# Shaping an antibody interface against a DUF2283 protein

The target was a DUF2283 domain-containing protein, and the binder was an antibody Fv. The site spanned several β-strands and adjoining loops, where acidic side chains lay among tyrosines and aliphatic residues.

Target sequence: MKLEYDKSVDAAYIYLKYPLSDGEVKRSVECKKDIIFDFDDHGKLIGVEILNAKKVLGRKVIAESQTV

Starting design: VH: QVQLVQSGAEVKKPGASVKVSCKASGYTGVRLVFSWVRQAPGQGIEWMGWINEVSGYTNYAQKVQGRVTMTTDRSTSTAYMDLRSLRSDDTAVYYCARHSRLTIFVDNDDDDRDVWGQGTTVTVSS VL: DVVMTQSPLSLPVTLGQPASISCRSSQSVLHSKGYNFLNWFQQRPGQSPRRLIYKASNRDSGVPDRFSGSGSGTDFTLKISRVEAEDVGFYYCMQERTATYTFGGGTKVEIK

Modelled complex:
């Protein structure tokens, strides 16, 4: 499991599988305003994107991420 | 199959407001945003802002910050751009575009298709 | 805001000859994962813009292979290997690395 943070857009990603191959995300489900679940073509959850990440996750969690 | 159809041309006086609509048909997907740009006569393209269709988060260009409001209505698949306190230099063709928000986390070529509305002419004159 | 500077502003070209358009950004649009968030758009006279190139070098679906993009960081080039009559119009670079998107000033391509 890996947590990355993109400072330029204030978004974070939780990789349940790392690394992701190009085109591996086949279906995405948006839940609440800030959360997107990404699935492969077998229905497995492979990642989670979090928007507005400073607010949603808090600064302590972001500090533990790999900034990209 | 996706089309964006914008509302018709508008003529306004300085100080008025204009609200341009952009209706998407054949609309599907996630991570989608509507962007609004404008182009004054004989000028280049100026980005005005985008709105995330699901979250409602917006980001506006500094030049129009405070005068613009972008909204969406998911039940009708329509995006709106409301520009207030119009000036003569707001005279332009306004375009909406729907596109997938790019992210460094996920590289999925299927979500990169770029779709534009036909444009809406807004003329601001006294 | 990231300032995008294009050159030349006007580019008259003979049919069948190559064309090259330069774009420079005031800050790097390269991400640490190797993606350049630099797009190229075409706008034919009287039409809406159309994206040609995304991520600096990837052609959109349906874009002829005579169009190619190259560059990284702050310096980018759009090339048309053999200009055709339908290529007349304006070309814009645009960055989306930041939440505030910005366009270059445009380059007019015309047949001389």
């Amino acid at each position: 499991m890996k947590l990355e943070y993109d400072k330029s857009v204030d978004a974070a990603y939780i990789y349940l599988k790392y690394p992701l191959s190009d085109g591996e995300v086949k279906r995405s489900v948006e839940c609440k305003k800030d959360i997107i679940f990404d699935f492969d073509d077998h229905g497995k959850l492979i990642g989670v994107e979090i928007l507005n990440a400073k607010k949603v996750l808090g600064r302590k969690v972001i500090a533990e991420s790999q900034t990209v | 199959q996706v089309q964006l159809v914008q509302s018709g041309a508008e003529v306004k006086k300085p100080g008025a407001s204009v609200k341009v609509s952009c209706k998407a048909s054949g609309y599907t997907g996630v991570r989608l945003v509507f962007s609004w740009v404008r182009q004054a006569p004989g000028q280049g393209i100026e980005w005005m802002g985008w709105i995330n269709e699901v979250s409602g988060y917006t980001n506006y260009a500094q030049k129009v910050q405070g005068r613009v409001t972008m909204t969406t209505d998911r039940s009708t698949s329509t995006a709106y751009m409301d520009l207030r306190s119009l000036r003569s230099d707001d005279t332009a063709v306004y375009y909406c575009a729907r596109h997938s928000r790019l992210t460094i986390f996920v590289d999925n070529d299927d979500d990169d298709r770029d779709v534009w509305g036909q444009g809406t002419t807004v003329t601001v004159s006294s | 805001d990231v300032v995008m500077t294009q050159s030349p502003l006007s580019l008259p070209v003979t049919l069948g000859q190559p064309a090259s358009i330069s774009c420079r950004s005031s800050q790097s649009v390269l991400h640490s994962k190797g993606y350049n968030f630099l797009n190229w758009f075409q706008q034919r006279p009287g039409q809406s813009p159309r994206r040609l190139i995304y991520k600096a070098s990837n052609r959109d679906s349906g874009v002829p292979d005579r169009f190619s993009g190259s560059g990284s960081g702050t310096d980018f080039t759009l090339k048309i290997s053999r200009v055709e009559a339908e290529d007349v119009g304006f070309y814009y670079c645009m960055q989306e690395r930041t939440a505030t998107y910005t366009f270059g000033g445009g380059t007019k391509v015309e047949i001389k």

Binder residues are marked HC (heavy chain) or LC (light chain) and numbered sequentially along each chain, rather than by an antibody scheme. Every structure and every change in binding described here was computed, and none was measured.

## The heavy-chain loops

HC V106→I was predicted to be advantageous over the starting design. This CDR-H3 valine rested against target Y13 and V25, and isoleucine kept the same partners. Its extra carbon probably filled the hydrophobic space between them more completely. The variant became the best design so far.

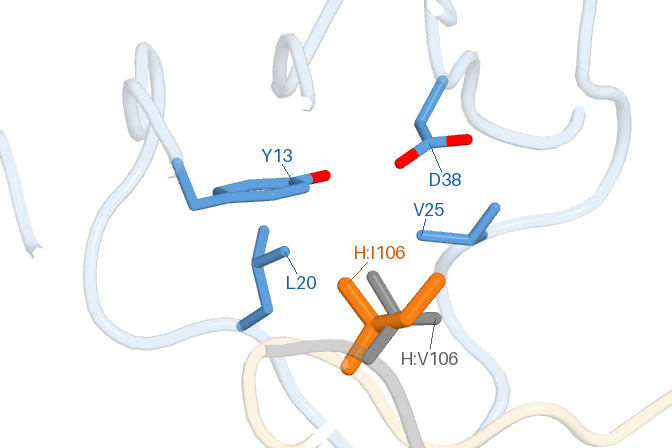
HC V106→I is shown with the old side chain in gray, the new one in orange, and target Y13, L20, V25 and D38 in blue. Each close-up shows one of several predicted models, with close polar atoms joined by dashes; the text goes by what most predictions agree on, which may be fewer bonds.

HC I106→N + LC S32→T underperformed badly in silico and was discarded. The asparagine still touched target V25 and formed a hydrogen bond to target D38, but lost the packing against target Y13. In CDR-L1, serine and threonine both just grazed target V68. Putting a polar amide on a hydrophobic patch was the likelier cause, although the substitutions were not tested separately.

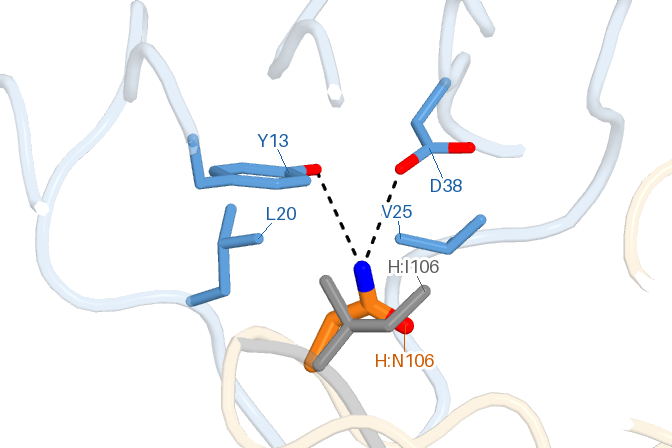
HC I106→N is shown with target Y13, L20, V25 and D38.

HC S55→T was predicted to be tolerated, with no real gain. In CDR-H2, threonine lay against target K33 just as serine had, and its added methyl group found no new partner. Serine stayed.

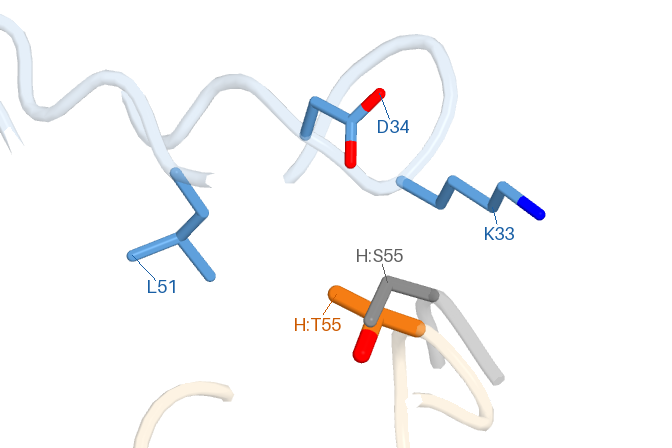
HC S55→T appears beside target K33, D34 and L51.

HC Y27→N + HC I106→W was expected to hurt, and neither substitution was kept. HC position 27, in CDR-H1, had no stable target contact with either residue. Tryptophan retained the packing against target Y13 and V25, reached target L20 and hydrogen-bonded to target Y13. However, HC D107 lost its packing against target D22, while HC D109 came near that same negative charge. The bulky ring may have displaced the loop, or losing the tyrosine may have unsettled CDR-H1.

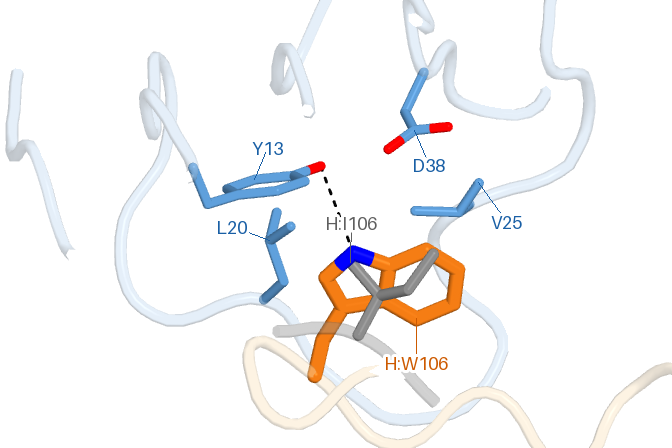
HC I106→W is drawn among target Y13, L20, V25 and D38.

HC R31→Y was predicted to be severely damaging. The CDR-H1 arginine had formed salt bridges with target D38 and E49, hydrogen-bonded to target S28 and leaned on target I36. Tyrosine could not be placed reliably, so its contacts were unknown, but a neutral ring cannot replace those charge pairs. Arginine was retained.

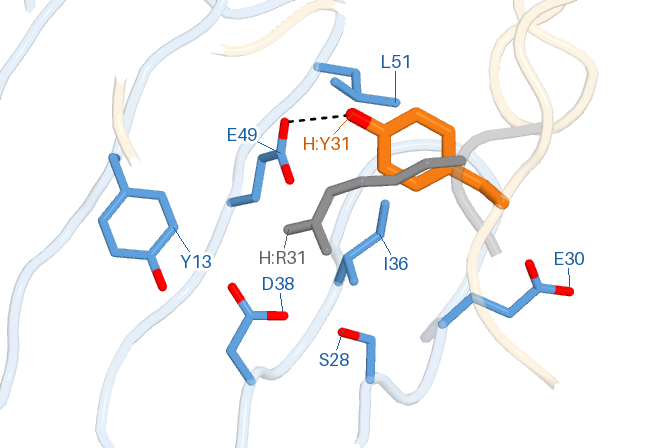
HC R31→Y is shown with target Y13, S28, E30, I36, D38, E49 and L51.

HC S55→Q outperformed the best design so far in silico. Where serine had only rested against target K33, glutamine also hydrogen-bonded to that residue's backbone and reached target L51. HC V30 gained packing against target V29 and I36 as well. The longer side chain probably delivered a polar group to a spot that serine and threonine could not reach. It was carried forward.

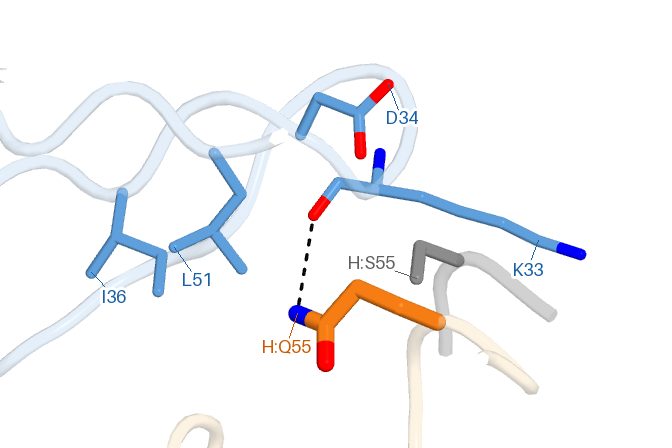
HC S55→Q appears with target K33, D34, I36 and L51.

## Around target E49

HC R101→Y underperformed in silico and was set aside. This CDR-H3 arginine had made a salt bridge with target E49 and lain against target L51. Tyrosine touched and hydrogen-bonded to target E49, and HC Y57 gained packing against target N52. Those neutral contacts apparently did not make up for the arginine's charge and packing.

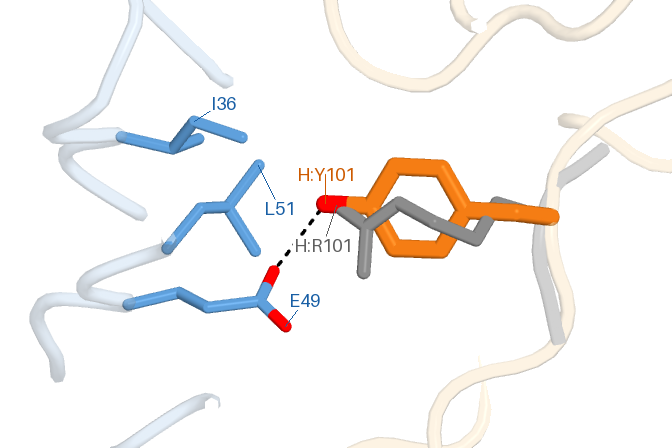
HC R101→Y is drawn beside target I36, E49 and L51.

HC R101→G was also expected to hurt. With no side chain, glycine gave up both target E49 and L51 and made no lasting contact in their place. This suggested that tyrosine's problem had gone beyond bulk, and that arginine contributed something of its own. The arginine stayed.

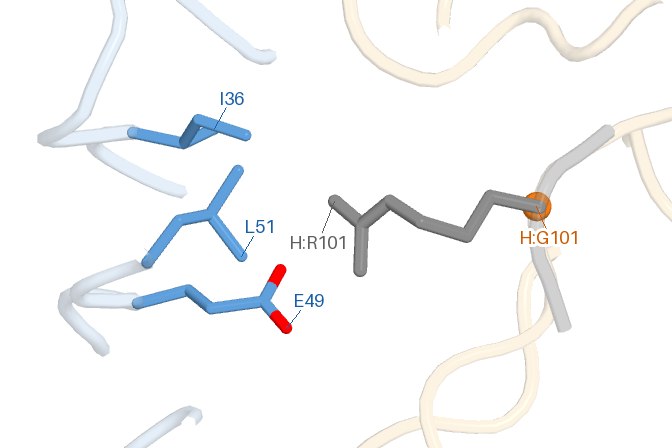
HC R101→G is shown with target I36, E49 and L51.

HC T103→N made little difference in silico and was not adopted. The CDR-H3 threonine only brushed target E49 in the best design so far, whereas asparagine hydrogen-bonded to it. Meanwhile, HC V30 lost touch with target V29. A new hydrogen bond can bring little net benefit, because both partners must first give up bonds to water.

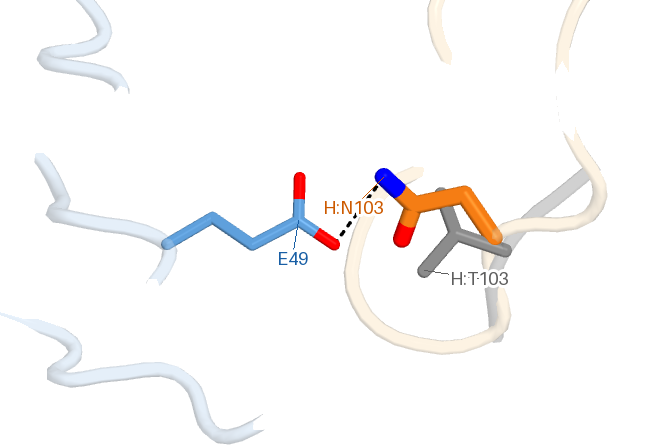
HC T103→N appears next to target E49.

## CDR-H3 and the light-chain loops

HC D107→E + LC H31→M was predicted to be tolerated, leaving the best design so far unchanged. Glutamate, like aspartate, pressed a negative charge against target D22, and the backbone hydrogen bond to target G23 disappeared. In CDR-L1, histidine had hydrogen-bonded to target D6 and packed against target D6 and V68, while methionine merely skimmed target D6 and S8. LC S32 picked up contact with target V68. The lost contacts may have mattered little, or opposing effects may have cancelled.

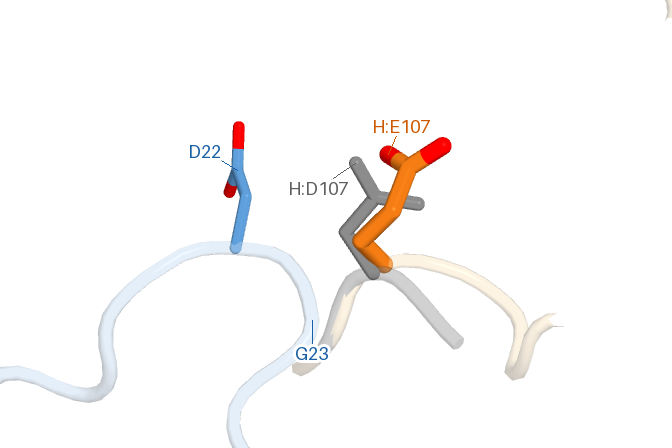
HC D107→E is shown with target D22 and G23.

HC F105→P was predicted to be damaging and was dropped. Phenylalanine had nestled among target E4, D6, A11, A12, Y13 and Y15, with its backbone hydrogen-bonded to target Y15. Proline kept only packing against that tyrosine. LC K33 also lost its hydrogen bond to target Y15 and came near the like-charged target K2. New packing by HC I104 and LC S32 apparently could not offset the missing aromatic ring and the constraint that proline puts on a backbone.

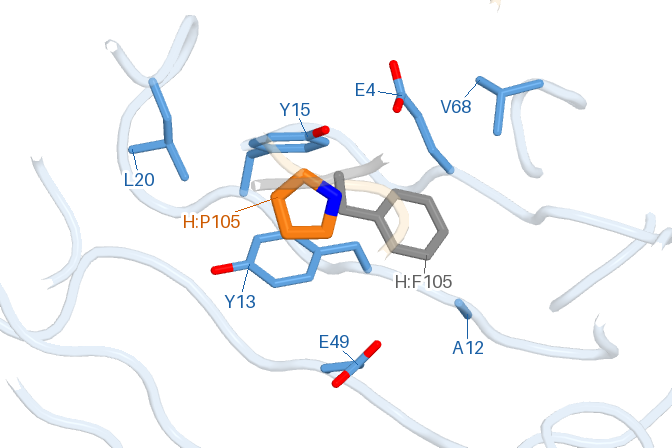
HC F105→P is drawn among target E4, A12, Y13, Y15, L20, E49 and V68.

With HC R101→F, the design underperformed by a wide margin in silico, so arginine again remained. Phenylalanine held neither the salt bridge to target E49 nor the contact with target L51. HC V30 came away from target V29 and E30, and HC I104 from target V68, although HC Y57 gained packing and LC R97 paired with target D6. All the replacements at this position removed the charge, and the wider loss of packing may explain why this one fared worst.

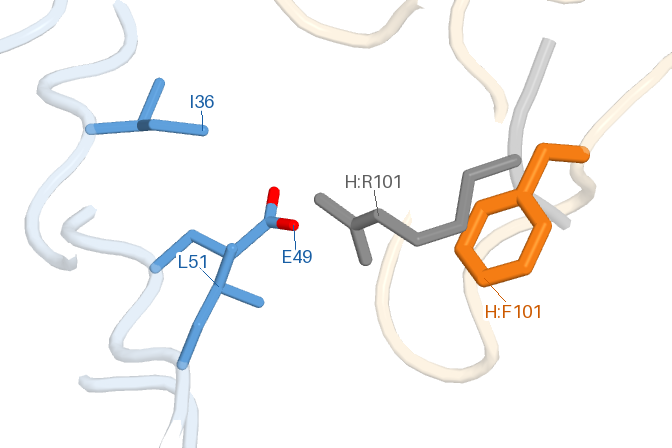
HC R101→F appears with target I36, E49 and L51.

HC D110→H + LC T100→P was expected to help, and both substitutions entered the best design so far. The CDR-H3 aspartate had only grazed target K26, and histidine made no persistent contact. LC position 100, in CDR-L3, had none before or after. HC Y57 gained packing against target N52, but that had also occurred in variants that underperformed, so the contacts did not explain the result. Less negative charge near an acidic target or a stiffer light-chain loop might have contributed, and neither substitution could be credited alone.

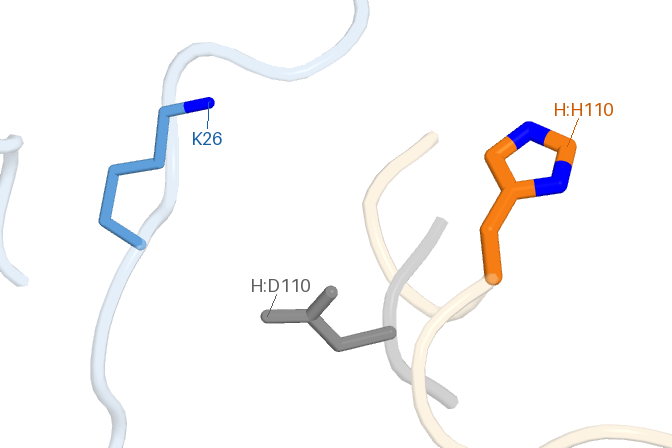
HC D110→H is shown with target K26.

HC F105→L underperformed in silico and was not kept. Leucine preserved the packing against target E4, D6, A11, A12 and Y13 and the backbone hydrogen bond to target Y15, though neighbouring HC I106 lost contact with target V25. Together with the proline result, this suggested that a broad, flat ring filled the site better than a smaller side chain, even one touching the same residues.

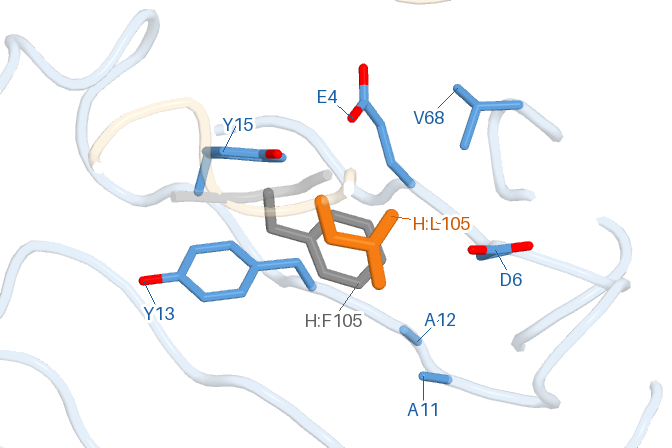
HC F105→L is drawn among target E4, D6, A11, A12, Y13, Y15 and V68.

## Charged side chains across the site

HC R31→N + LC K33→R was predicted to be highly damaging and was rejected. Asparagine still touched target I36 but lost the salt bridges to target D38 and E49 and the hydrogen bond to target S28. In CDR-L1, arginine kept lysine's hydrogen bond to target Y15, but exchanged the salt bridge to target E4 and contact with target V68 for packing against target Y15 and Y18. The binder also shifted on the target. Lost charge pairing was a plausible cause, with each chain's share unresolved.

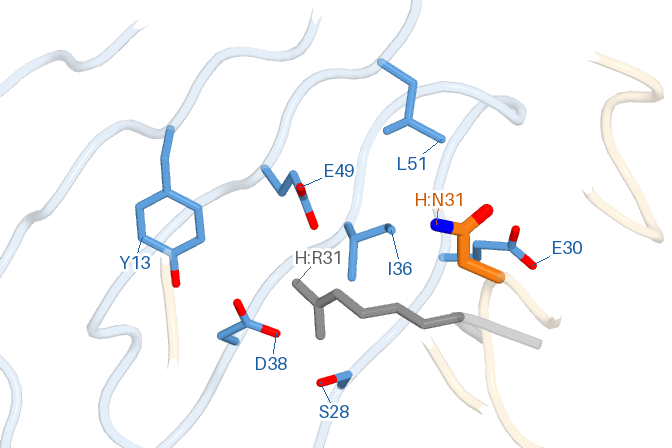
HC R31→N appears with target Y13, S28, E30, I36, D38, E49 and L51.

HC D111→E was expected neither to help nor to hurt, and aspartate stayed. This CDR-H3 position went from having no regular partner to lightly touching target S28. Elsewhere, HC T103 hydrogen-bonded to target E49, HC D107 hydrogen-bonded to the backbone of target G23, and HC H110 met target R27. These additions brought no clear predicted benefit.

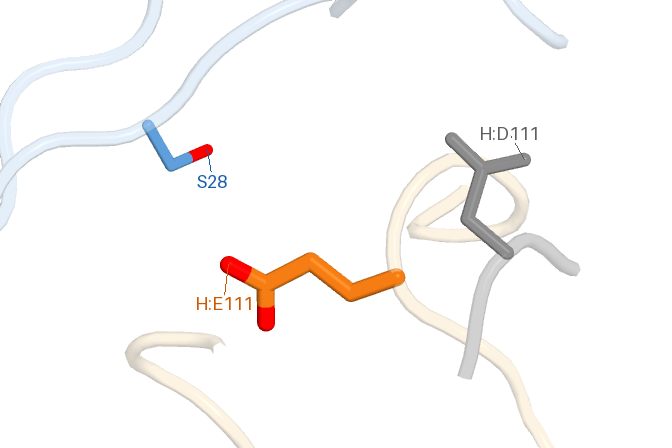
HC D111→E is shown beside target S28.

LC R97→K was predicted to be tolerated but was not carried forward. This CDR-L3 arginine had formed a salt bridge with target D6 in the starting design, yet it only brushed target S8 in the best design so far. Lysine kept the charge without a stable contact, so there was probably little to lose.

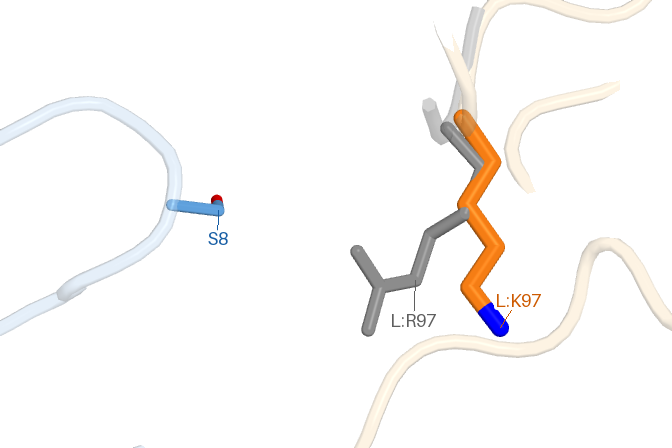
LC R97→K is drawn near target S8.

HC R31→S was expected to hurt greatly, and arginine was kept. Serine lost the contacts with target S28, I36, D38 and E49 and only grazed target K33. HC V30 and HC V54 also came away from target E30, and new packing elsewhere did not rescue the variant. Tyrosine, asparagine and serine all lacked the long, positively charged side chain that this position appeared to need.

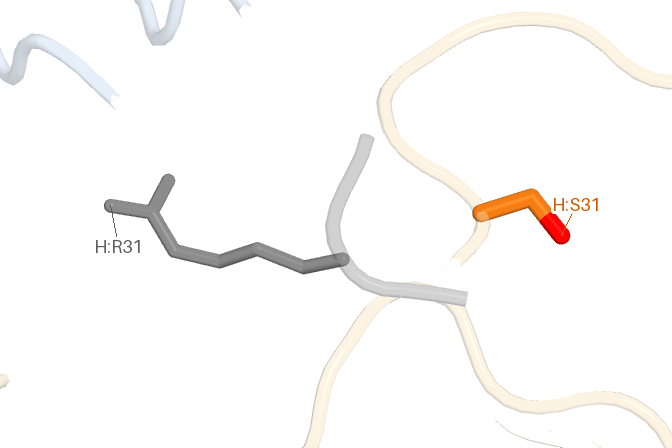
HC R31→S is shown with the old binder overlaid on the new pose and no target residue near enough to draw.

## The whole interface

The overall best design combined HC S55→Q + HC V106→I + HC D110→H + LC T100→P. It far outperformed the starting design in silico, and its interface was modelled with confidence.

Final design: VH: QVQLVQSGAEVKKPGASVKVSCKASGYTGVRLVFSWVRQAPGQGIEWMGWINEVQGYTNYAQKVQGRVTMTTDRSTSTAYMDLRSLRSDDTAVYYCARHSRLTIFIDNDHDDRDVWGQGTTVTVSS VL: DVVMTQSPLSLPVTLGQPASISCRSSQSVLHSKGYNFLNWFQQRPGQSPRRLIYKASNRDSGVPDRFSGSGSGTDFTLKISRVEAEDVGFYYCMQERTAPYTFGGGTKVEIK

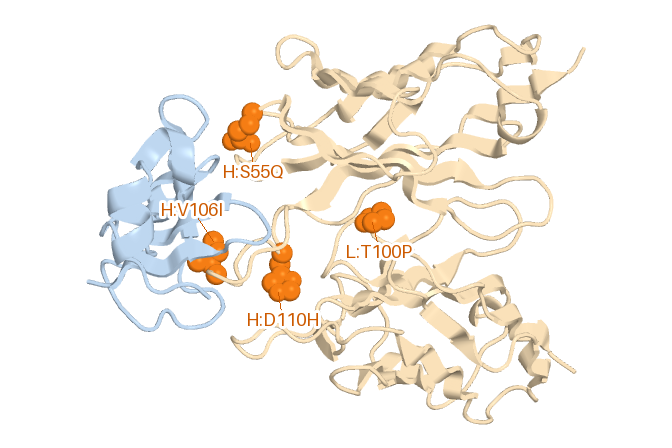
The final complex is shown with the target in pale blue, the binder in pale orange and the side chains that differ from the start as orange spheres.

Against this target, the predictions favored arginines facing the acidic strands, with HC R31 pairing with target D38 and E49, and HC R101 with target E49. Alongside them, they favored closely fitted hydrophobic residues: an aromatic phenylalanine at HC 105 over target A11, A12 and Y13, and isoleucine at HC 106 against target Y13 and V25. At HC 55, they preferred glutamine, a polar side chain long enough to reach the backbone of target K33. HC H110 and LC P100 were favored as a pair, for reasons that remained unclear.

The predictions argued against replacing either arginine with a neutral residue or shrinking HC F105. Less certainly, because these came in paired substitutions, they disfavored a polar or very bulky residue at HC 106 and the loss of the salt bridge from LC K33 to target E4. Conservative changes at the margins offered little, and added hydrogen bonds did not compensate where central charge pairs or hydrophobic packing were lost.